# Shaping a minibinder against a Nocardia NIPSNAP family protein

The target is a NIPSNAP family protein from Nocardia: MITCVVEYVIDPAKIDTFERFGRRWMELVERHGGTHHGYFLPAEGASDKAMALFSFAGLGAYEQYRALFGVDPDFIEADRIRDESGCVLRYERTFMRPLLPGSG

The starting design is a 79-residue minibinder: MSENEEFEKLLKEALERALKLIEEAKSEKDRERYKRWKKVIAAGLQNLEAIKKGEAKDTEPIFVSIKRTVLNILKEMNQ

Backbone model:
């Protein structure tokens, strides 16, 4: 199992649009072979930091999912939410091996 | 010929055309678009291989999305 950690810098004035982007993206991940662990939004402290976590069985499953980016209509529409609004100023993805309670 | 065998033939032909489009692309924007086309076409071939082995079903949403996307690409390639 591999977990993708996405660290976002967002425009705080556009938080409602970022939430719509996140809800749409959670659906796409779950539908296309992943498990989405949620979006984590500003509460206290920094107003412009967000995070999302999702997992795939391995990098092969992740690459199948990635193949739809920029070509599949549902993925293109999800990207438009971000790209047209400017709600995400930048992001960084890190792939991590999860260490979870009770795992062997 | 089954529907999946016909689709596999289309994918192989589309892959050859995508590789040629990448090689001949006149702008970086077009090259990147054709590279994205190549990726989804290759994913389709990988999914069909898994379906042949009984490791996947052709009703899974990932395959349905890939098939829809490749068919749209083929229409664009023929314009």
């Amino acid at each position: 199992m591999i977990t993708c950690v996405v660290e976002y810098v967002i425009d705080p004035a556009k938080i409602d649009t970022f939430e719509r982007f996140g809800r749409r993206w959670m659906e796409l991940v779950e539908r296309h072979g992943g498990t989405h662990h949620g979006y984590f939004l500003p509460a206290e402290g920094a107003s412009d930091k967000a995070m999302a976590l999702f997992s795939f069985a391995g990098l092969g499953a992740y690459e199948q999912y990635r193949a739809l980016f920029g070509v599949d209509p549902d993925f293109i529409e999800a990207d438009r939410i971000r790209d047209e609004s400017g709600c995400v100023l930048r992001y960084e993805r890190t792939f991590m091996r999860p260490l979870l309670p009770g795992s062997g | 010929m089954s529907e999946n065998e016909e689709f596999e033939k289309l994918l192989k032909e589309a892959l050859e055309r995508a590789l040629k489009l990448i090689e001949e692309a006149k702008s970086e924007k077009d090259r990147e678009r054709y590279k994205r086309w190549k990726k989804v076409i290759a994913a389709g071939l990988q999914n069909l291989e898994a379906i042949k082995k009984g490791e996947a079903k052709d009703t899974e949403p990932i395959f349905v999305s890939i098939k829809r996307t490749v068919l749209n690409i083929l229409k664009e390639m023929n314009q």

The site combines helical target residues, including R31, H32, Q64, A67 and L68, with a loop running from F69 to D72. Binder helix 2 sets R36 against target G70 and V40 against A67 and V71, while its N47 hydrogen-bonds to Q64. Along binder helix 3, P61 and I62 meet target R31 and H32, S65 and I66 cover L68, and T69 hydrogen-bonds to D72. Binder R68 forms salt bridges with target D72 and D74.

All structures and binding outcomes here are computed by a structure prediction model, not measured. Each candidate is made from the baseline, the best design so far, and every swap is in the binder.

## 1. R36K, A43V, P61Q

Together, R36K, A43V and P61Q are predicted to boost binding. On helix 2, V43 rests against target Q64 and A67, which alanine only grazed, while K36 loosens the contact with G70. On helix 3, Q61 meets target R31 as proline did. Valine's extra methyl groups plausibly fill a gap, though their effect is not isolated. This candidate becomes the baseline.

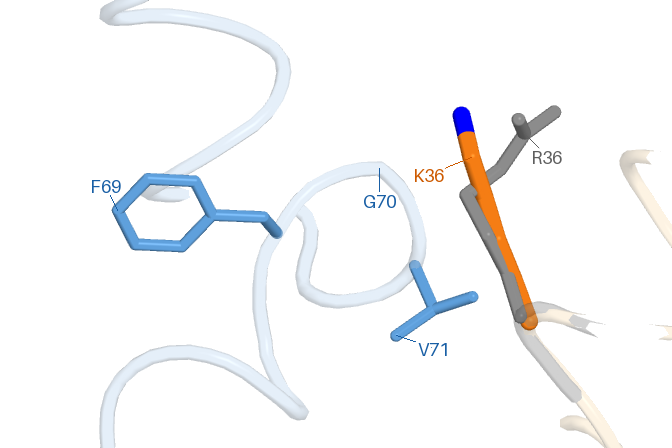
R36K beside target F69, G70 and V71, with the old side chain gray, the new one orange and target residues blue. Dashes in these pictures mark polar contacts in a single prediction; a bond that most other predictions lack is treated as absent in the text.

## 2. Q46I, N47R, I62F

Predicted affinity rises with Q46I, N47R and I62F. F62 keeps isoleucine's contacts with target H32 and Q64, adds Y65 and L68, and makes a backbone-to-backbone hydrogen bond with R31. Its broad ring may suit this partly aromatic patch, although binder S65 and I66 lose their packing on L68. R47 preserves the hydrogen bond to target Q64, which I46 brushes. All three swaps carry forward.

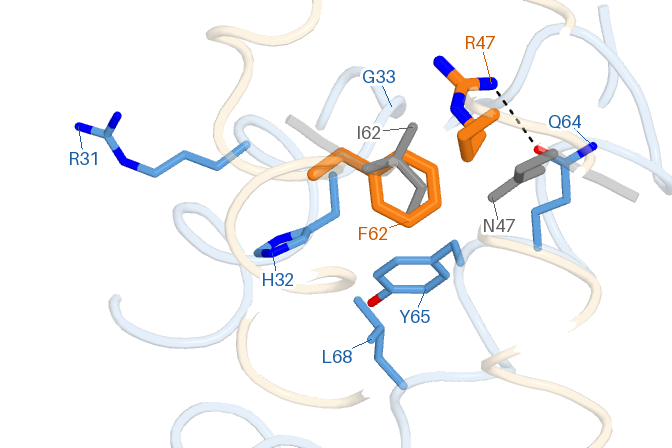
I62F and N47R with target R31, H32, Q64, Y65 and L68.

## 3. E60D, N72M

The pair E60D and N72M is expected to enhance affinity. On helix 3, M72 lies against target P73, which asparagine hardly reached, and a flexible nonpolar chain is a natural partner for a proline ring. Loop position 60 has no lasting target contact either way, so methionine is the likelier contributor. Binder V40 loses its packing on target A67, and R47 its bond to Q64. Both swaps join the baseline.

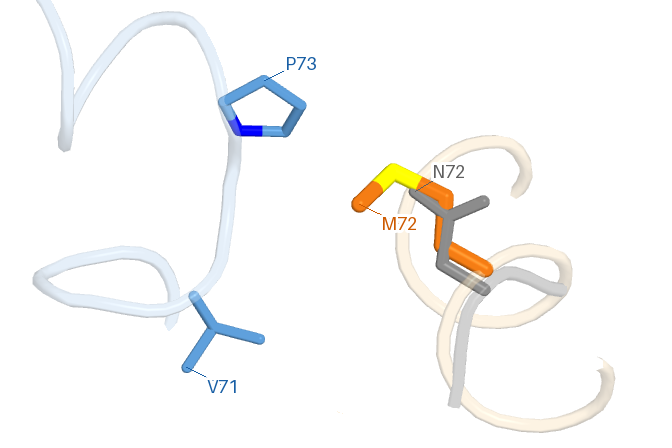
N72M near target V71 and P73.

## 4. F62S, T69I, I73V

With F62S, T69I and I73V, predicted affinity falls sharply. Serine gives up the ring's packing and the backbone bond, merely skimming target R31. I69 touches target D72 but lacks the hydroxyl that bonded to it, and the shorter V73 draws back from V71. The losses span helix 3, so no single swap can be blamed. The baseline stands.

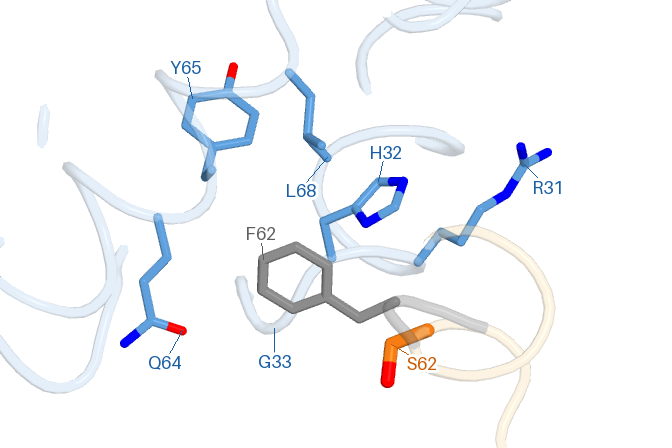
F62S with target R31, H32, Q64, Y65 and L68.

## 5. K39E, V43M

A candidate carrying K39E and V43M is far less likely to bind, by the model, and is dropped. It has no reliable placement on the target, so its contacts are unknown. Methionine may be too long for valine's seat on target Q64 and A67, and the charge reversal near A67 could also matter.

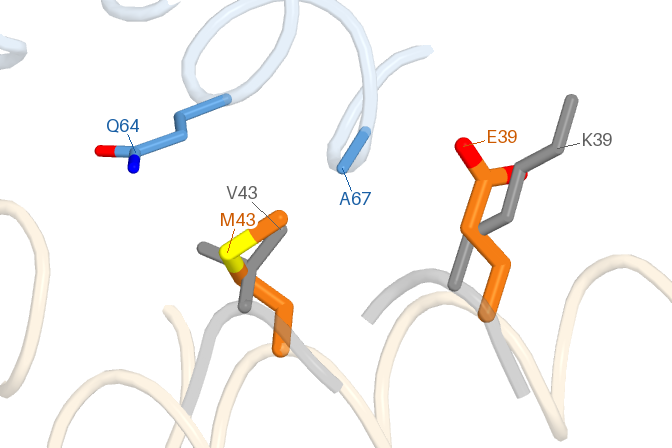
V43M and K39E beside target Q64 and A67.

## 6. G44A, R68K

Combining G44A with R68K is predicted to be advantageous. K68 gives up the salt bridges to target D72 and D74, and position 44 has no steady target contact before or after. Elsewhere, binder R47 regains its bond to target Q64, V40 gains L68, and T69 shifts from V71 to L68. Alanine may steady helix 2, but the swapped residues' own contacts do not explain the gain. This is the new baseline.

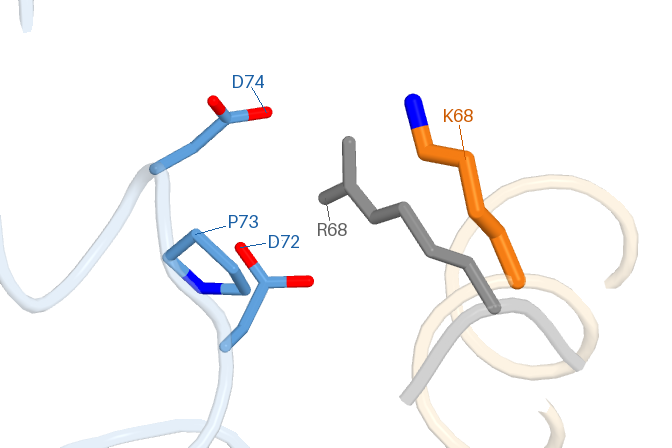
R68K with target D72, P73 and D74.

## 7. K39R, V40P, F62L

K39R, V40P and F62L are predicted to diminish binding greatly. L62 only brushes the ring's former partners and loses the backbone bond to target R31. P40 surrenders valine's packing on target L68 and V71, and proline may also distort helix 2. R39 still meets target A67 but brings its positive charge close to target R66. None is kept.

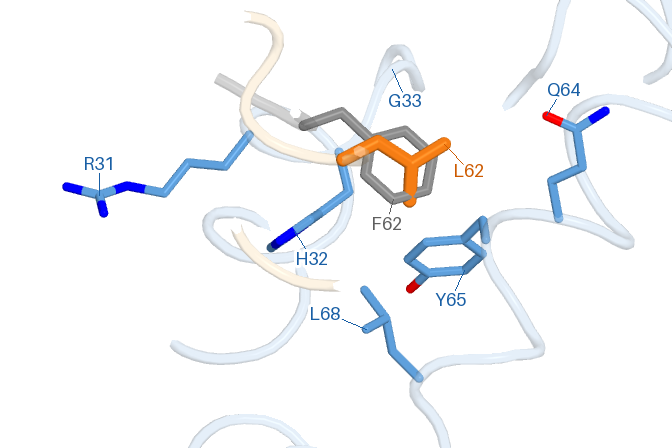
F62L among target R31, H32, Q64, Y65 and L68.

## 8. K36V, V43N, T69I

Predicted affinity falls steeply with K36V, V43N and T69I, leaving the baseline unchanged. No dependable complex emerges. In the baseline, K36 lies on target V71, V43 on Q64 and A67, and T69 bonds to D72. A polar amide at 43 and a missing hydroxyl at 69 are both plausible costs.

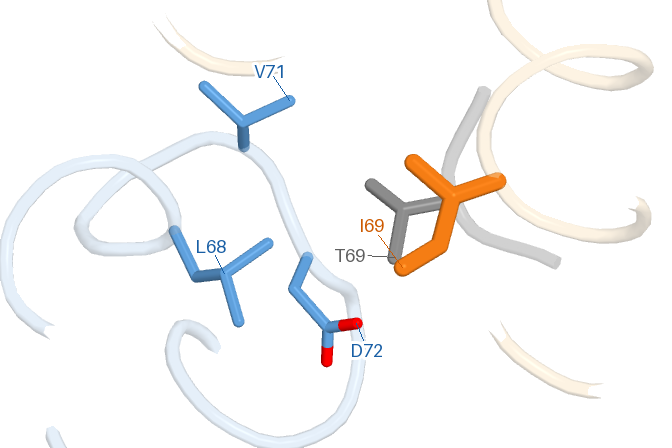
T69I, overlaid on the baseline's pose, with target L68, V71 and D72.

## 9. V43L, F62V, I73F

The swaps V43L, F62V and I73F are expected to reduce affinity severely and are discarded. The model cannot settle on a bound arrangement. All three positions stay hydrophobic, which suggests that shape matters: valine lacks the ring's reach toward target Y65, while the larger L43 and F73 may crowd target A67 and V71.

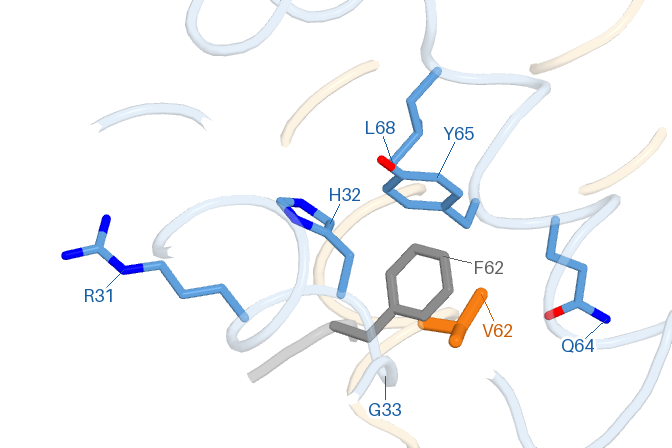
F62V with target R31, H32, Q64, Y65 and L68.

## 10. V43N, R47Y, Q61P

Introducing V43N, R47Y and Q61P is predicted to be highly damaging, so the baseline holds. The new contacts are uncertain. Proline at 61 met target R31 in the starting design, so suspicion falls more on the helix 2 swaps, which both replace partners of target Q64.

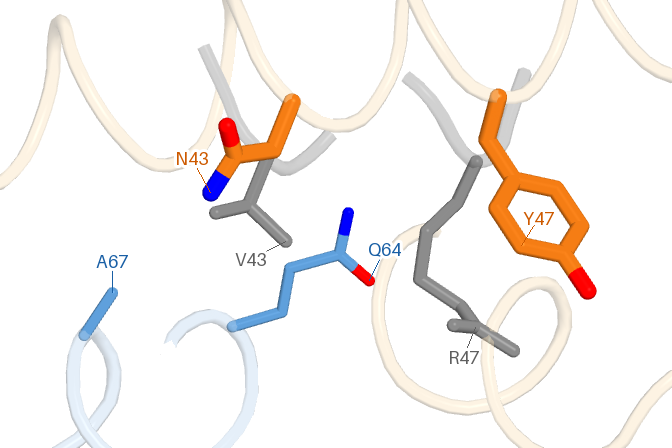
V43N and R47Y beside target Q64 and A67.

## 11. I66N, T69H

By the model, I66N and T69H make binding much less likely, and neither is retained. The candidate cannot be placed with confidence. Baseline I66 and T69 both cover target L68, and an amide and a bulky imidazole may match that leucine poorly. Threonine's hydroxyl, which bonded to target D72, is also gone.

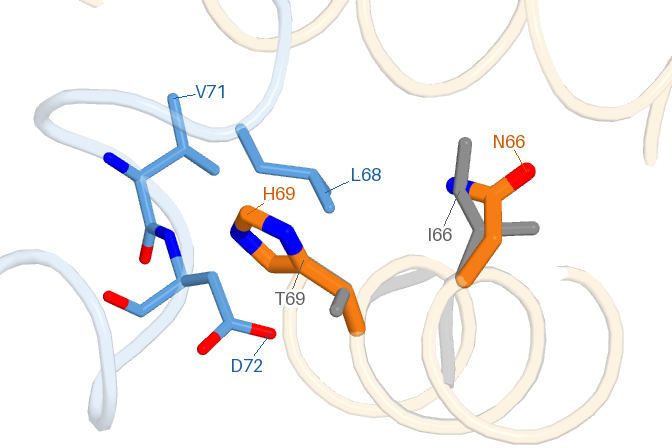
T69H and I66N, overlaid on the baseline's pose, with target L68, V71 and D72.

## 12. F62I, S65W

F62I with S65W is predicted to diminish binding strongly, and the baseline stays. No trustworthy interface is available to inspect. Isoleucine was accommodated at 62 in the starting design, though with less reach than phenylalanine. Tryptophan may add a steric problem, since the small S65 sits against target H32 and hydrogen-bonds to it.

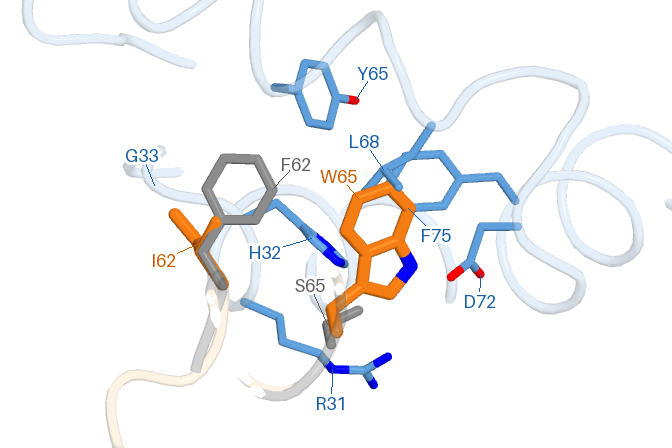
F62I and S65W, overlaid on the baseline's pose, with target R31, H32, Y65, L68, D72 and F75.

## 13. K39L, Q61L

Predicted affinity falls a long way with K39L and Q61L, which are set aside. The binding geometry is unresolved, leaving the cause unclear. Baseline K39 and Q61 lie against target A67 and R31, and their polar tips may suit these spots better than leucine's branched hydrocarbon.

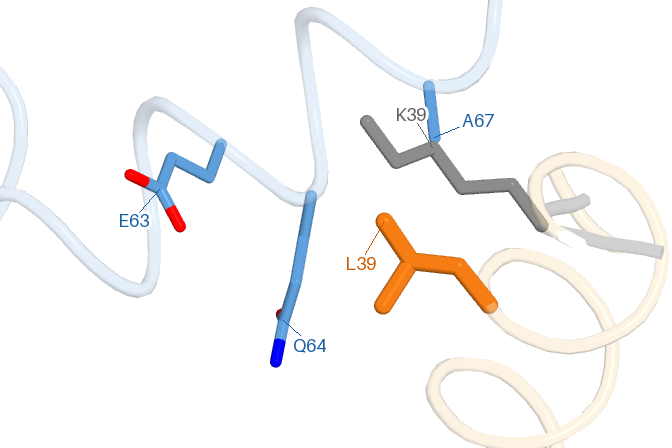
K39L near target E63, Q64 and A67.

## 14. R47E, F62M

R47E and F62M are expected to reduce affinity greatly and do not carry forward. The model offers no firm complex. Glutamate shortens the hydrogen-bond partner of target Q64 and reverses its charge, while methionine lacks the flat face that met target H32 and Y65. Either change could be responsible.

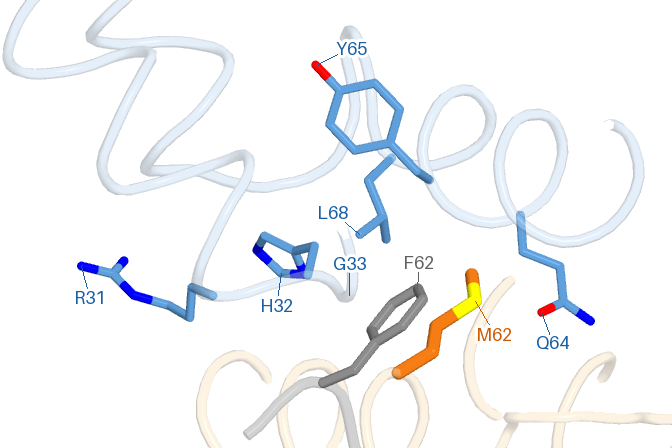
F62M among target R31, H32, Q64, Y65 and L68.

## 15. V43S, Q61D

The V43S and Q61D candidate is much less likely to bind, by the model, and is rejected. Its position on the target is uncertain. Serine offers little nonpolar surface to target A67. Aspartate might in principle pair with target R31, but it is shorter than glutamine and less favorable in a helix.

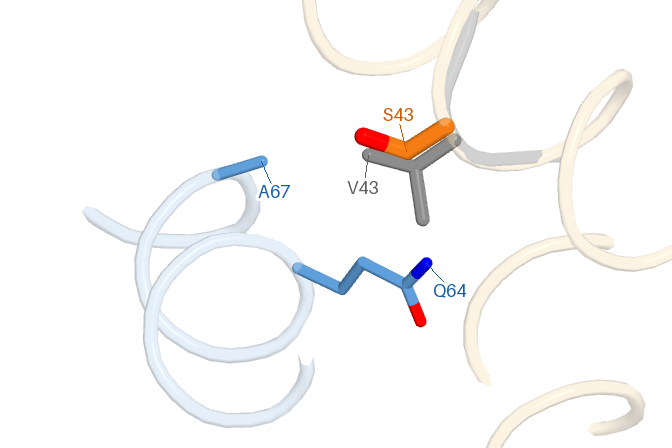
V43S beside target Q64 and A67.

## 16. K39A, M72I

K39A and M72I are predicted to diminish binding, so the baseline remains. A39 scarcely reaches target A67, and binder V43 loses its packing there too. I72 keeps target P73 but not V71, both of which methionine spanned. Binder T69 picks up V71, apparently without making up for the shorter side chains.

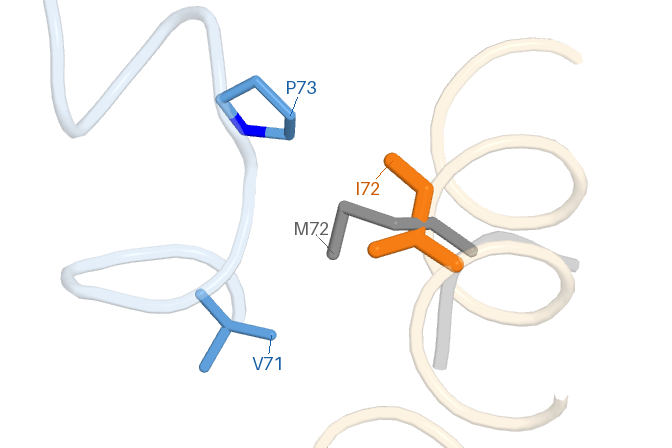
M72I with target V71 and P73.

## 17. V40A, Q61E

The combination of V40A and Q61E is predicted to be very damaging and is not adopted. A40 only grazes target A67 and V71, where valine pressed on L68 and V71. Binder M72 and I73 also lose V71, although T69 gains it. Despite its opposite charge, E61 makes only faint contact with target R31.

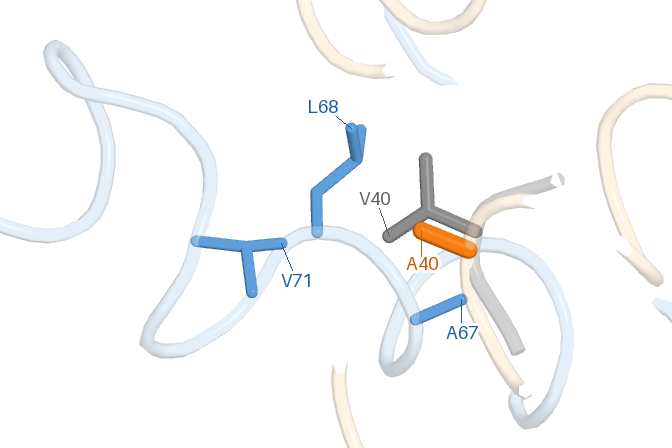
V40A near target A67, L68 and V71.

## The resulting design and what the target wants

The best design is candidate 6, with a confidently modelled interface and predicted binding far better than the start's. It carries R36K, A43V, G44A, Q46I, N47R, E60D, P61Q, I62F, R68K and N72M.

Its sequence is: MSENEEFEKLLKEALERALKLIEEAKSEKDRERYKKWKKVIAVALIRLEAIKKGEAKDTDQFFVSIKKTVLMILKEMNQ

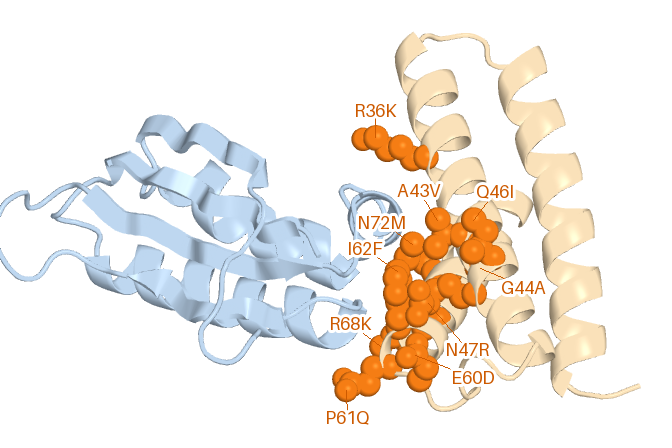
The whole final complex, with the target pale blue, the binder pale orange and side chains that differ from the start as orange spheres.

The predictions favor two helices fitted closely around target A67, L68 and V71. Because the swaps came in groups, preferences at single positions remain inferences.

On helix 3, they favor phenylalanine at 62, against target H32, Q64 and Y65 and backbone-bonded to R31. Every candidate that replaced it fared far worse. Small hydroxyl residues at 65 and 69 bond to target H32 and D72, and neutral Q61 meets R31. Nonpolar side chains complete this face, with I66 on target L68, I73 on V71, and the long M72 across V71 and P73.

On helix 2, they favor compact valines at 40 and 43, lysines at 36 and 39 lying along target V71 and A67, and a hydrogen-bond donor such as arginine at 47 for target Q64. Salt bridges from binder position 68 appear dispensable.

The predictions disfavor proline or alanine at 40, longer or polar residues at 43, acidic residues at 61, and extra bulk at 65 or 69. Hydrophobicity alone does not seem enough for this site, where side-chain length and shape also appear to count.